# Fitting a minibinder to the small subunit of nitrite reductase

A surface that mixes oily side chains, charged arginines and exposed backbone poses a chemical problem: a binder must cover the nonpolar parts while compensating any polar groups that it takes away from water. The target here, the small subunit of an actinomycete nitrite reductase (NADH), presented such a surface to an 88-residue helical minibinder.

Target sequence: MTAVLNATPDTTSGTASPTDLASSRAADPTWVAVCAATDLLPERPVAALVGAQQVAIVRTHDGQLHAVGNRDPFSGAYVLSRGIVGSVGEVPVLISPMFKQAFDLRTGQCLETSGVAVPTYAVRCDGGVVSIALGDRS

Starting binder: RIESIEEDIKFQIKNANNYLSVILFVYVVLSAYPKESERKELRKLFKKNGLPFSKEKLDKLFELGDELDNGKISPEEFIGKVEELFSQ

Predicted structure:
């Protein structure tokens, strides 16, 4: 039995997807190994090239992993990995070193300015290897 | 992939999408190292990698940073002034 994609009529690509909705391509990510888990010190972001994207990778003090785009949208500088990890209330944030805007690590949304966000990426750690999914999750 | 400051410099020179982005990266890096001995070494690394910014030009960049920090200019004004400074 062949799995049948139930794509909407607005799908323009001829490439079949194995999942059941128009978002099926987003559900089948390519994982890119980027570093060892031991390379990630708590609260010390690192930059990596994941496909064509610069990504800032963050381990928060509670051990959770996050990945966001490294580009600061207010300046265009690729500097978020040189920012400060913190929190605003219960929201884990990465604070840009440029103009000090805070970006929600889970959603990429700027806390100070509605409609401004950085891309987020799925992160996993298997067997001590940290991998990031290609494609913006936000 | 994240090795050293020099690897970060090379990475940004190769992968930043315009000159202003590289200048702002340089500003952020130098701002994290307030000791002159460290800044001198970083300037050598920038020059070695094709960014021969003079100390005089970088001092002016930091003056603009001070104006931004004390509220004399906006972020938008800062960006414009940095772009103008390095277009000379």
């Amino acid at each position: 039995m062949t799995a049948v994609l139930n794509a909407t009529p607005d799908t323009t690509s001829g490439t079949a997807s194995p999942t059941d909705l128009a978002s099926s391509r987003a559900a089948d990510p390519t994982w890119v190994a980027v570093c060892a888990a031991t390379d990630l010190l708590p609260e010390r972001p690192v930059a990596a090239l994941v496909g064509a994207q610069q990504v800032a990778i963050v381990r928060t003090h509670d051990g959770q992993l996050h990945a966001v785009g490294n580009r600061d949208p207010f300046s265009g500088a690729y500097v978020l990995s040189r920012g400060i990890v913190g929190s605003v209330g219960e929201v884990p944030v990465l604070i840009s070193p440029m103009f000090k805007q805070a970006f929600d690590l889970r959603t990429g949304q700027c806390l100070e300015t509605s409609g401004v966000a950085v891309p987020t990426y799925a992160v996993r750690c298997d067997g001590g290897v940290v991998s990031i999914a290609l494609g913006d999750r936000s | 992939r994240i090795e050293s400051i020099e690897e970060d410099i090379k990475f940004q020179i190769k992968n930043a999408n315009n000159y202003l982005s590289v200048i702002l990266f340089v500003y952020v890096v130098l701002s994290a190292y307030p000791k002159e001995s460290e800044r001198k070494e970083l300037r050598k690394l920038f020059k070695k990698n094709g960014l021969p910014f003079s100390k005089e030009k970088l001092d002016k960049l930091f003056e603009l940073g001070d104006e931004l920090d004390n509220g004399k200019i906006s972020p938008e004004e800062f960006i414009g002034k940095v772009e103008e400074l390095f277009s000379q």

All structures and binding outcomes below were computed predictions, not measurements.

In the starting design, the binder's Ile2 and Phe11 lay along the target strand spanning Val46 to Leu49, and its Asp8 formed a salt bridge with target Arg82. Helix 2 crossed the target's loops, while helices 4 and 5 gathered around target Phe99.

## 1. Y27T+P75L

The predicted outcome of Y27T+P75L was a large loss of binding relative to the start. Tyr27 in helix 2 had rested against target Met98, and Pro75 in helix 5 against target Phe99. The mutant could not be placed reliably, so disruption of this nonpolar patch was only a plausible explanation. Neither change was kept.

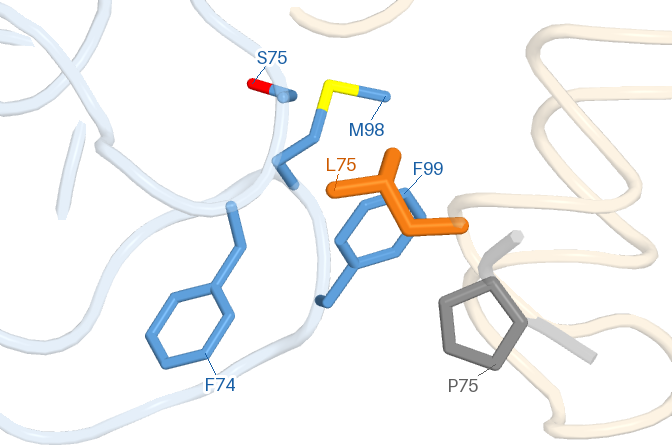
P75L laid onto the earlier pose near target Phe74, Ser75, Met98 and Phe99, with the old side chain gray, the new one orange and target residues blue. Here and below, any dashes link polar atoms that lie close in one sampled model; some don't hold up in repeat predictions, and the text doesn't count them.

## 2. D8E+N15M

The D8E+N15M mutant was predicted to bind about as tightly as the starting design. In helix 1, the longer Glu8 preserved the charge pairing with target Arg82. Asn15 had leaned on target Gln54, whereas Met15 only grazed target Ala52 and Tyr78. Binder Phe25 also lost touch with target Arg82. The starting design stayed.

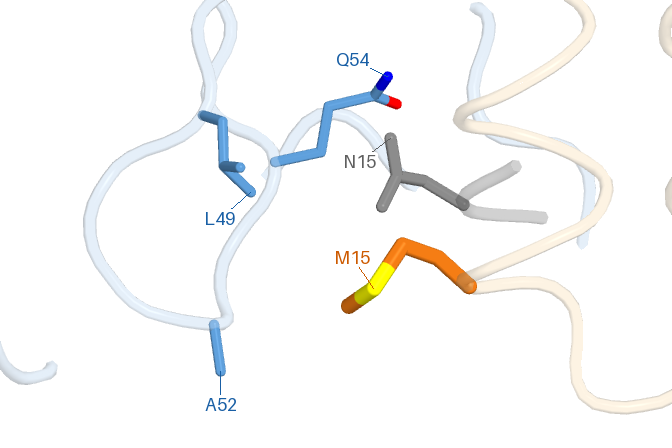
N15M near target Leu49, Ala52 and Gln54.

## 3. N17E+P75R

Put simply, N17E+P75R made the modelled binder stick more tightly. In a binder loop, Glu17 retained the contact that Asn17 had made with target Tyr78 and added a salt bridge to target Arg71. Arg75, like the proline, lay against target Phe99. The new charge pair offered a reasonable explanation, although neither change was tested alone. Both were carried forward.

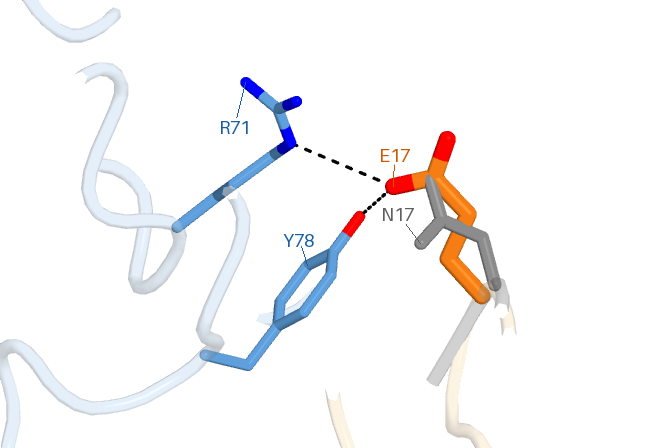
N17E near target Arg71 and Tyr78.

## 4. Y27H+Y33F

The computed outcome of Y27H+Y33F was no real change in binding. His27 still set a ring against target Met98, and loop residue 33 still only brushed target Arg82. The binder's N terminus gained contacts while its Leu68 and Phe78 lost theirs, perhaps an even trade. Neither change was retained.

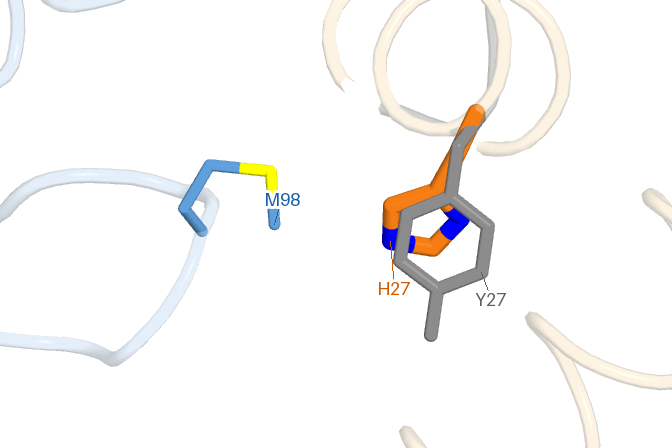
Y27H beside target Met98.

## 5. E17Y+Y27W

The E17Y+Y27W mutant was expected to bind less tightly than the best design so far. Tyr17 stayed against target Tyr78 but, being neutral, could not form the salt bridge to target Arg71. Trp27 still met target Met98, while binder Phe78 no longer did. Either the lost charge or the bulkier ring could have mattered, and both changes were dropped.

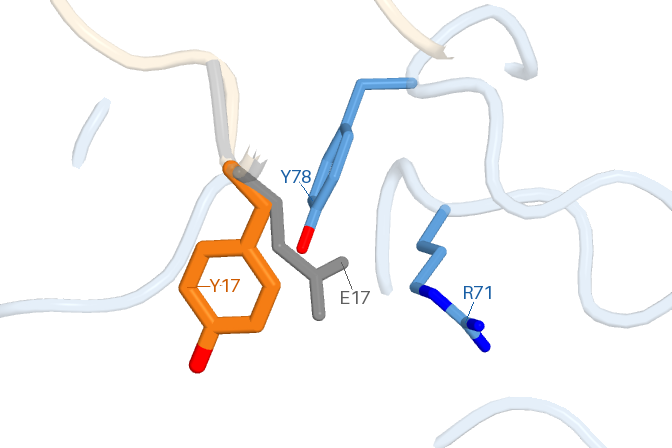
E17Y near target Arg71 and Tyr78.

## 6. F11N+E17W

In the prediction, F11N+E17W made the binder stick far less tightly. Phe11 in helix 1 had covered target Val4, Ala48, Leu49 and Gln54, but the small, polar Asn11 made only glancing contacts. Trp17 hydrogen-bonded to target Tyr78 and gave up the salt bridge. The loss of nonpolar cover and of a charge pair may both have contributed. The mutant was set aside.

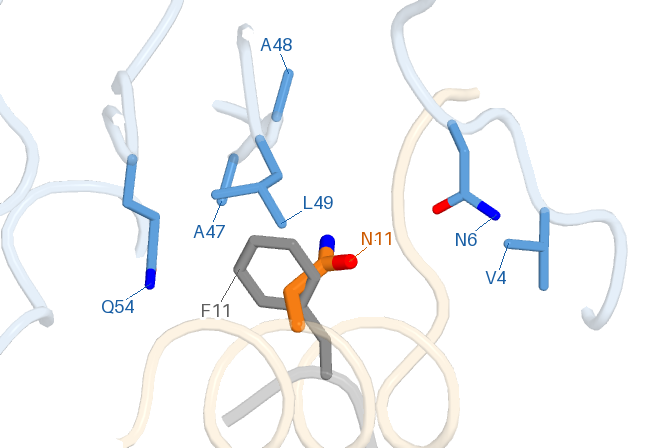
F11N among target Val4, Asn6, Ala47, Ala48, Leu49 and Gln54.

## 7. F11D+R75M

The predicted outcome of F11D+R75M was a large loss of binding. No dependable pose emerged, so it was unclear whether Met75 kept the arginine's contact with target Phe99. Aspartate in place of Phe11 would put a charge beside target Leu49, plausibly a costly site for a group that prefers water. Neither change was kept.

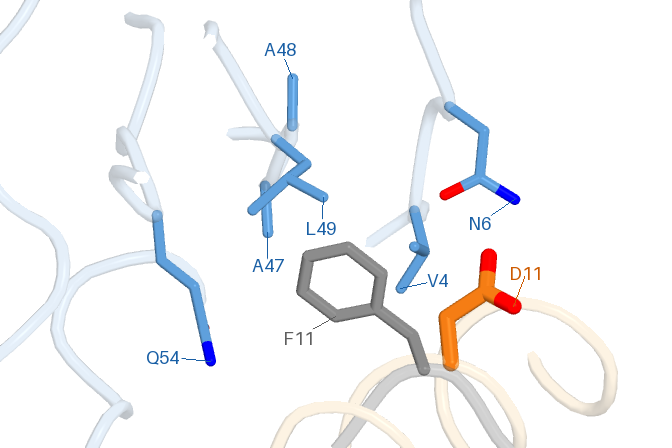
F11D laid onto the earlier pose among target Val4, Asn6, Ala47, Ala48, Leu49 and Gln54.

## 8. A32S

Taken alone, A32S was predicted to give tighter binding than the best design so far. Neither alanine nor serine at this helix 2 position touched the target steadily, so direct contact did not explain the gain. Elsewhere, binder Asp8 gained a hydrogen bond to target Gln54, binder Ser21 bonded to the backbone of target Ser75, and binder Gln12 settled against target Tyr78. The effect was presumably indirect, and Ser32 was carried forward.

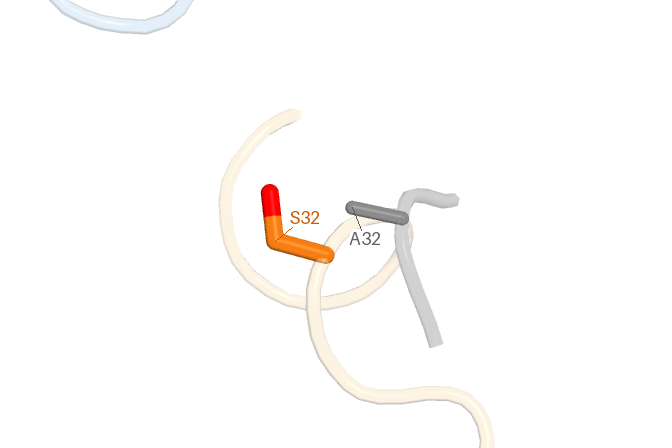
A32S, with no target residue close enough to be drawn.

## 9. L24F+R75W

Put simply, L24F+R75W loosened the predicted grip. Leu24 in helix 2 had touched target Ser75 and Met98. Phe24 also reached target Phe99, which Trp75 contacted as the arginine had. Meanwhile, binder Ile2 lost its backbone hydrogen bond and packing with target Ala47. The larger rings may have disturbed how the binder sat, and neither was retained.

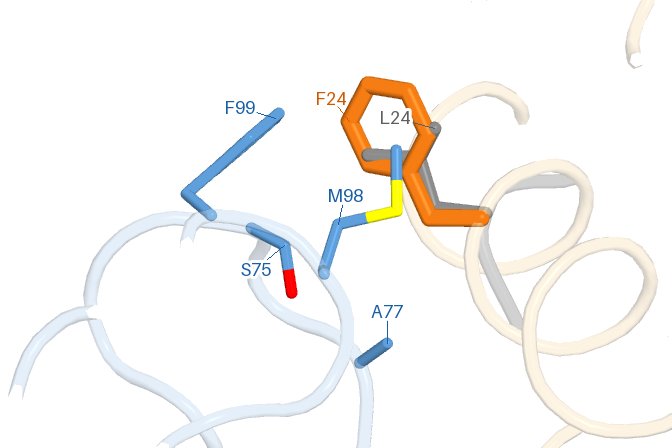
L24F near target Ser75, Ala77, Met98 and Phe99.

## 10. Q12R+E17F

The computed outcome of Q12R+E17F was a severe loss of binding. Gln12 in helix 1 had hydrogen-bonded to the backbone of target Tyr78, and Glu17 had paired with target Arg71. Removing an acid and adding a base near that arginine was probably unfavorable, but there was no trustworthy pose to confirm this. Both changes were dropped.

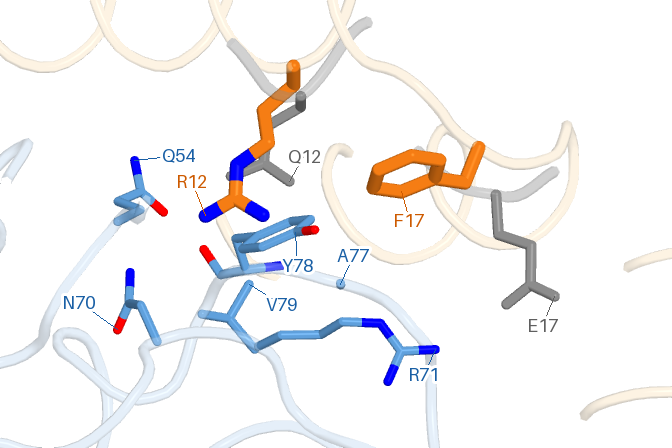
Q12R+E17F laid onto the earlier pose near target Gln54, Asn70, Arg71, Ala77, Tyr78 and Val79.

## 11. F11L+V29Y

The F11L+V29Y mutant was expected to bind far less tightly than the best design so far. Phe11 had spanned target Leu49, Gln54 and Tyr78, of which Leu11 reached only Leu49. In helix 2, Tyr29 met target Arg82 as valine had. The pose shifted, and binder Ile2 left target Ala47. Leucine may have lacked the breadth of a ring, or tyrosine may have crowded its site. The mutant was set aside.

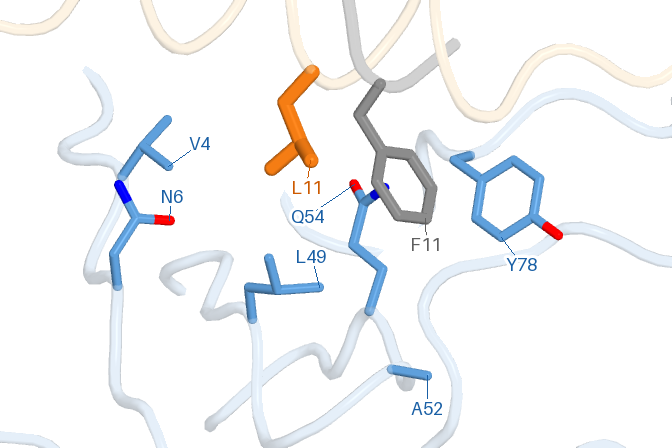
F11L among target Val4, Asn6, Leu49, Ala52, Gln54 and Tyr78.

## 12. I5Q+S21N

In the model, I5Q+S21N made the binder stick less tightly. Gln5 in helix 1 hydrogen-bonded to target Arg82, which isoleucine had only skimmed. In helix 2, Asn21 bonded to the target backbone at Gly76 instead of Ser75. The binder shifted, forming other hydrogen bonds but losing those from its Ile2 to target Ala47 and its Asp8 to target Gln54. The new bonds apparently did not repay the rearrangement, and neither change was kept.

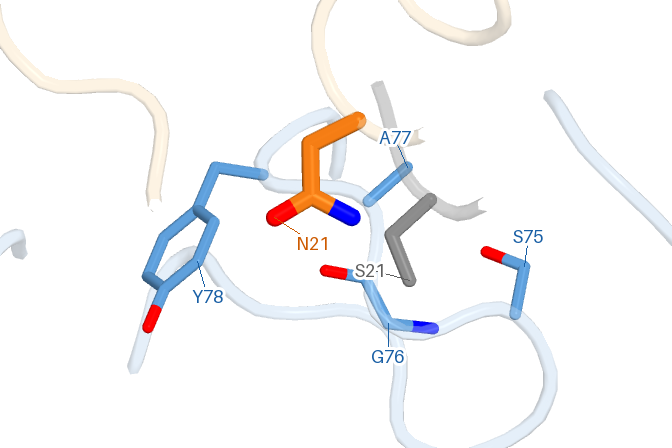
S21N beside target Ser75, Gly76, Ala77 and Tyr78.

## 13. E3L+D8E

The predicted outcome of E3L+D8E was a gain in binding. Glu3, in the N-terminal loop, had made no lasting contact. Leu3 lay across target Ala47, Ala48, Leu49 and Gln54 and took over Ile2's backbone hydrogen bond to Ala47. Binder Arg1 paired with the backbone of target Leu49, while Ile2 reached target Cys35 and Asp39.

Glu8 kept the salt bridge to target Arg82 and exchanged a hydrogen bond to target Gln54 for contact with Ala47. A nonpolar leucine plausibly suited this nonpolar strand, and D8E had brought no gain in mutant 2, but neither change was isolated. Both were carried forward.

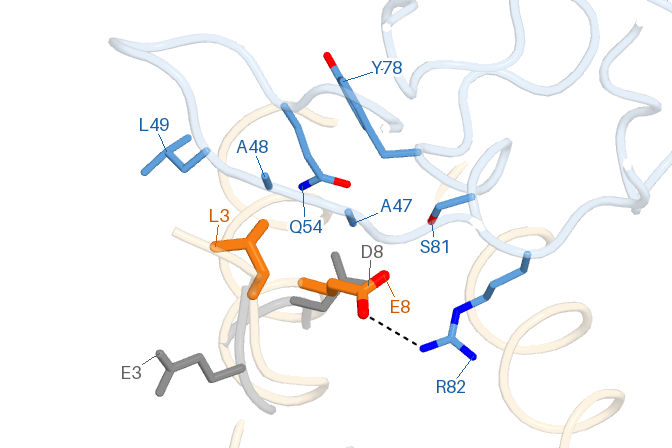
E3L+D8E near target Ala47, Ala48, Leu49, Gln54, Tyr78, Ser81 and Arg82.

## 14. F25W+V28Y

The F25W+V28Y mutant was predicted to bind far less tightly than the best design so far. In helix 2, Trp25 kept contact with target Val79 and added a hydrogen bond to the backbone of target Tyr78. Val28 had nestled among target Val79, Arg82, Pro97 and Met98. Tyr28 lost the Arg82 contact, and binder Leu24 parted from target Phe99. The pair was probably too bulky for this site and was dropped.

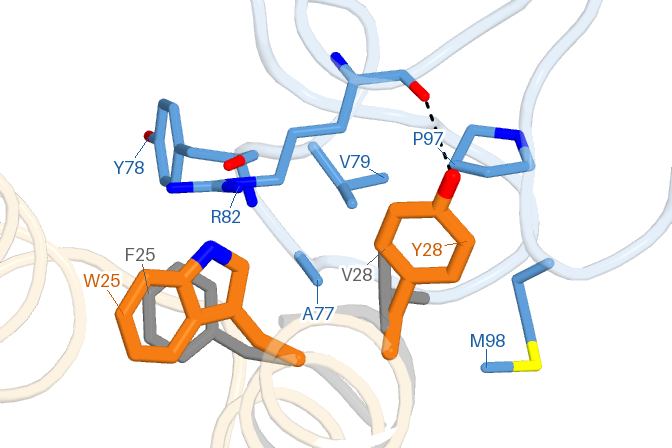
F25W+V28Y near target Ala77, Tyr78, Val79, Arg82, Pro97 and Met98.

## 15. N15I+V29Q

Put simply, N15I+V29Q left the modelled binder sticking much as before. Ile15 touched target Tyr78 as asparagine had. Gln29 kept valine's contact with target Arg82 and added a hydrogen bond to it, which may merely have replaced one made with water. Neither change was retained.

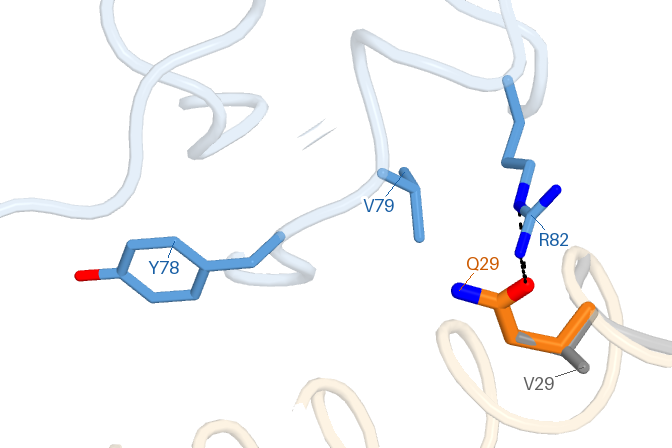
V29Q near target Tyr78, Val79 and Arg82.

## 16. F11W+V29Q

The computed outcome of F11W+V29Q was no real change in binding. Trp11 preserved phenylalanine's contacts with target Leu49, Gln54 and Tyr78 and extended to Gln53, suggesting room for a larger ring. Binder Gln29 and Tyr33 gained hydrogen bonds to target Arg82 without evident benefit. The mutant was not adopted.

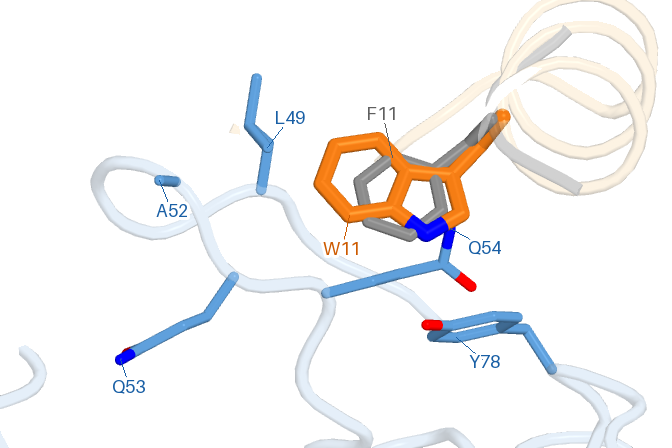
F11W among target Leu49, Ala52, Gln53, Gln54 and Tyr78.

## What this target wants from a binder

The best design overall was mutant 13, which carried E3L+D8E+N17E+A32S+P75R. It had a confidently modelled interface and was predicted to bind far more tightly than the start.

Final binder: RILSIEEEIKFQIKNAENYLSVILFVYVVLSSYPKESERKELRKLFKKNGLPFSKEKLDKLFELGDELDNGKISREEFIGKVEELFSQ

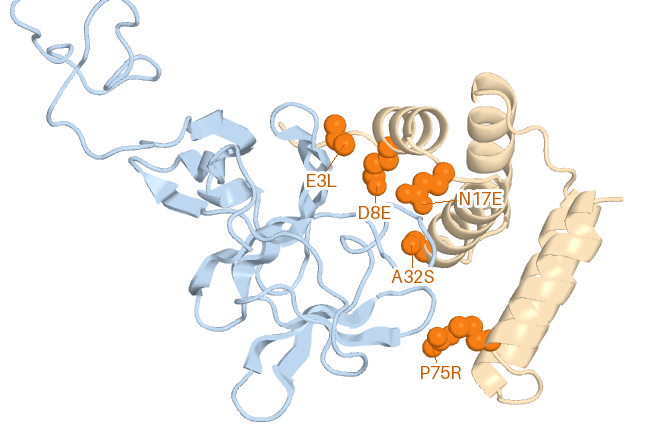
The final complex, with the target pale blue, the binder pale orange and side chains that differ from the start as orange spheres.

Along the target's Ala47 to Leu49 strand, the predictions favored backbone pairing with the binder's N terminus, a nonpolar residue at position 3 and an aromatic ring at 11. They also favored acids at binder positions 8 and 17, facing target Arg82 and Arg71 respectively. Against the target's loops, the preferred binder kept Gln12, a small Ser21 and a nonpolar face of Leu24, Phe25 and Val28, with Tyr27, Leu68, Arg75, Phe78 and Ile79 around target Met98 and Phe99. Ser32 helped without steady contact, while positions 15 and 29 tolerated some substitution.

Because most changes came in pairs, the cautions remain inferences. The predictions weighed against removing the ring at 11 or the charge at 17, and against adding bulk at 21, 24, 25 and 28. Extra hydrogen bonds to target Arg82 brought no evident reward, and the favored designs combined matched charges with side chains sized to the surface.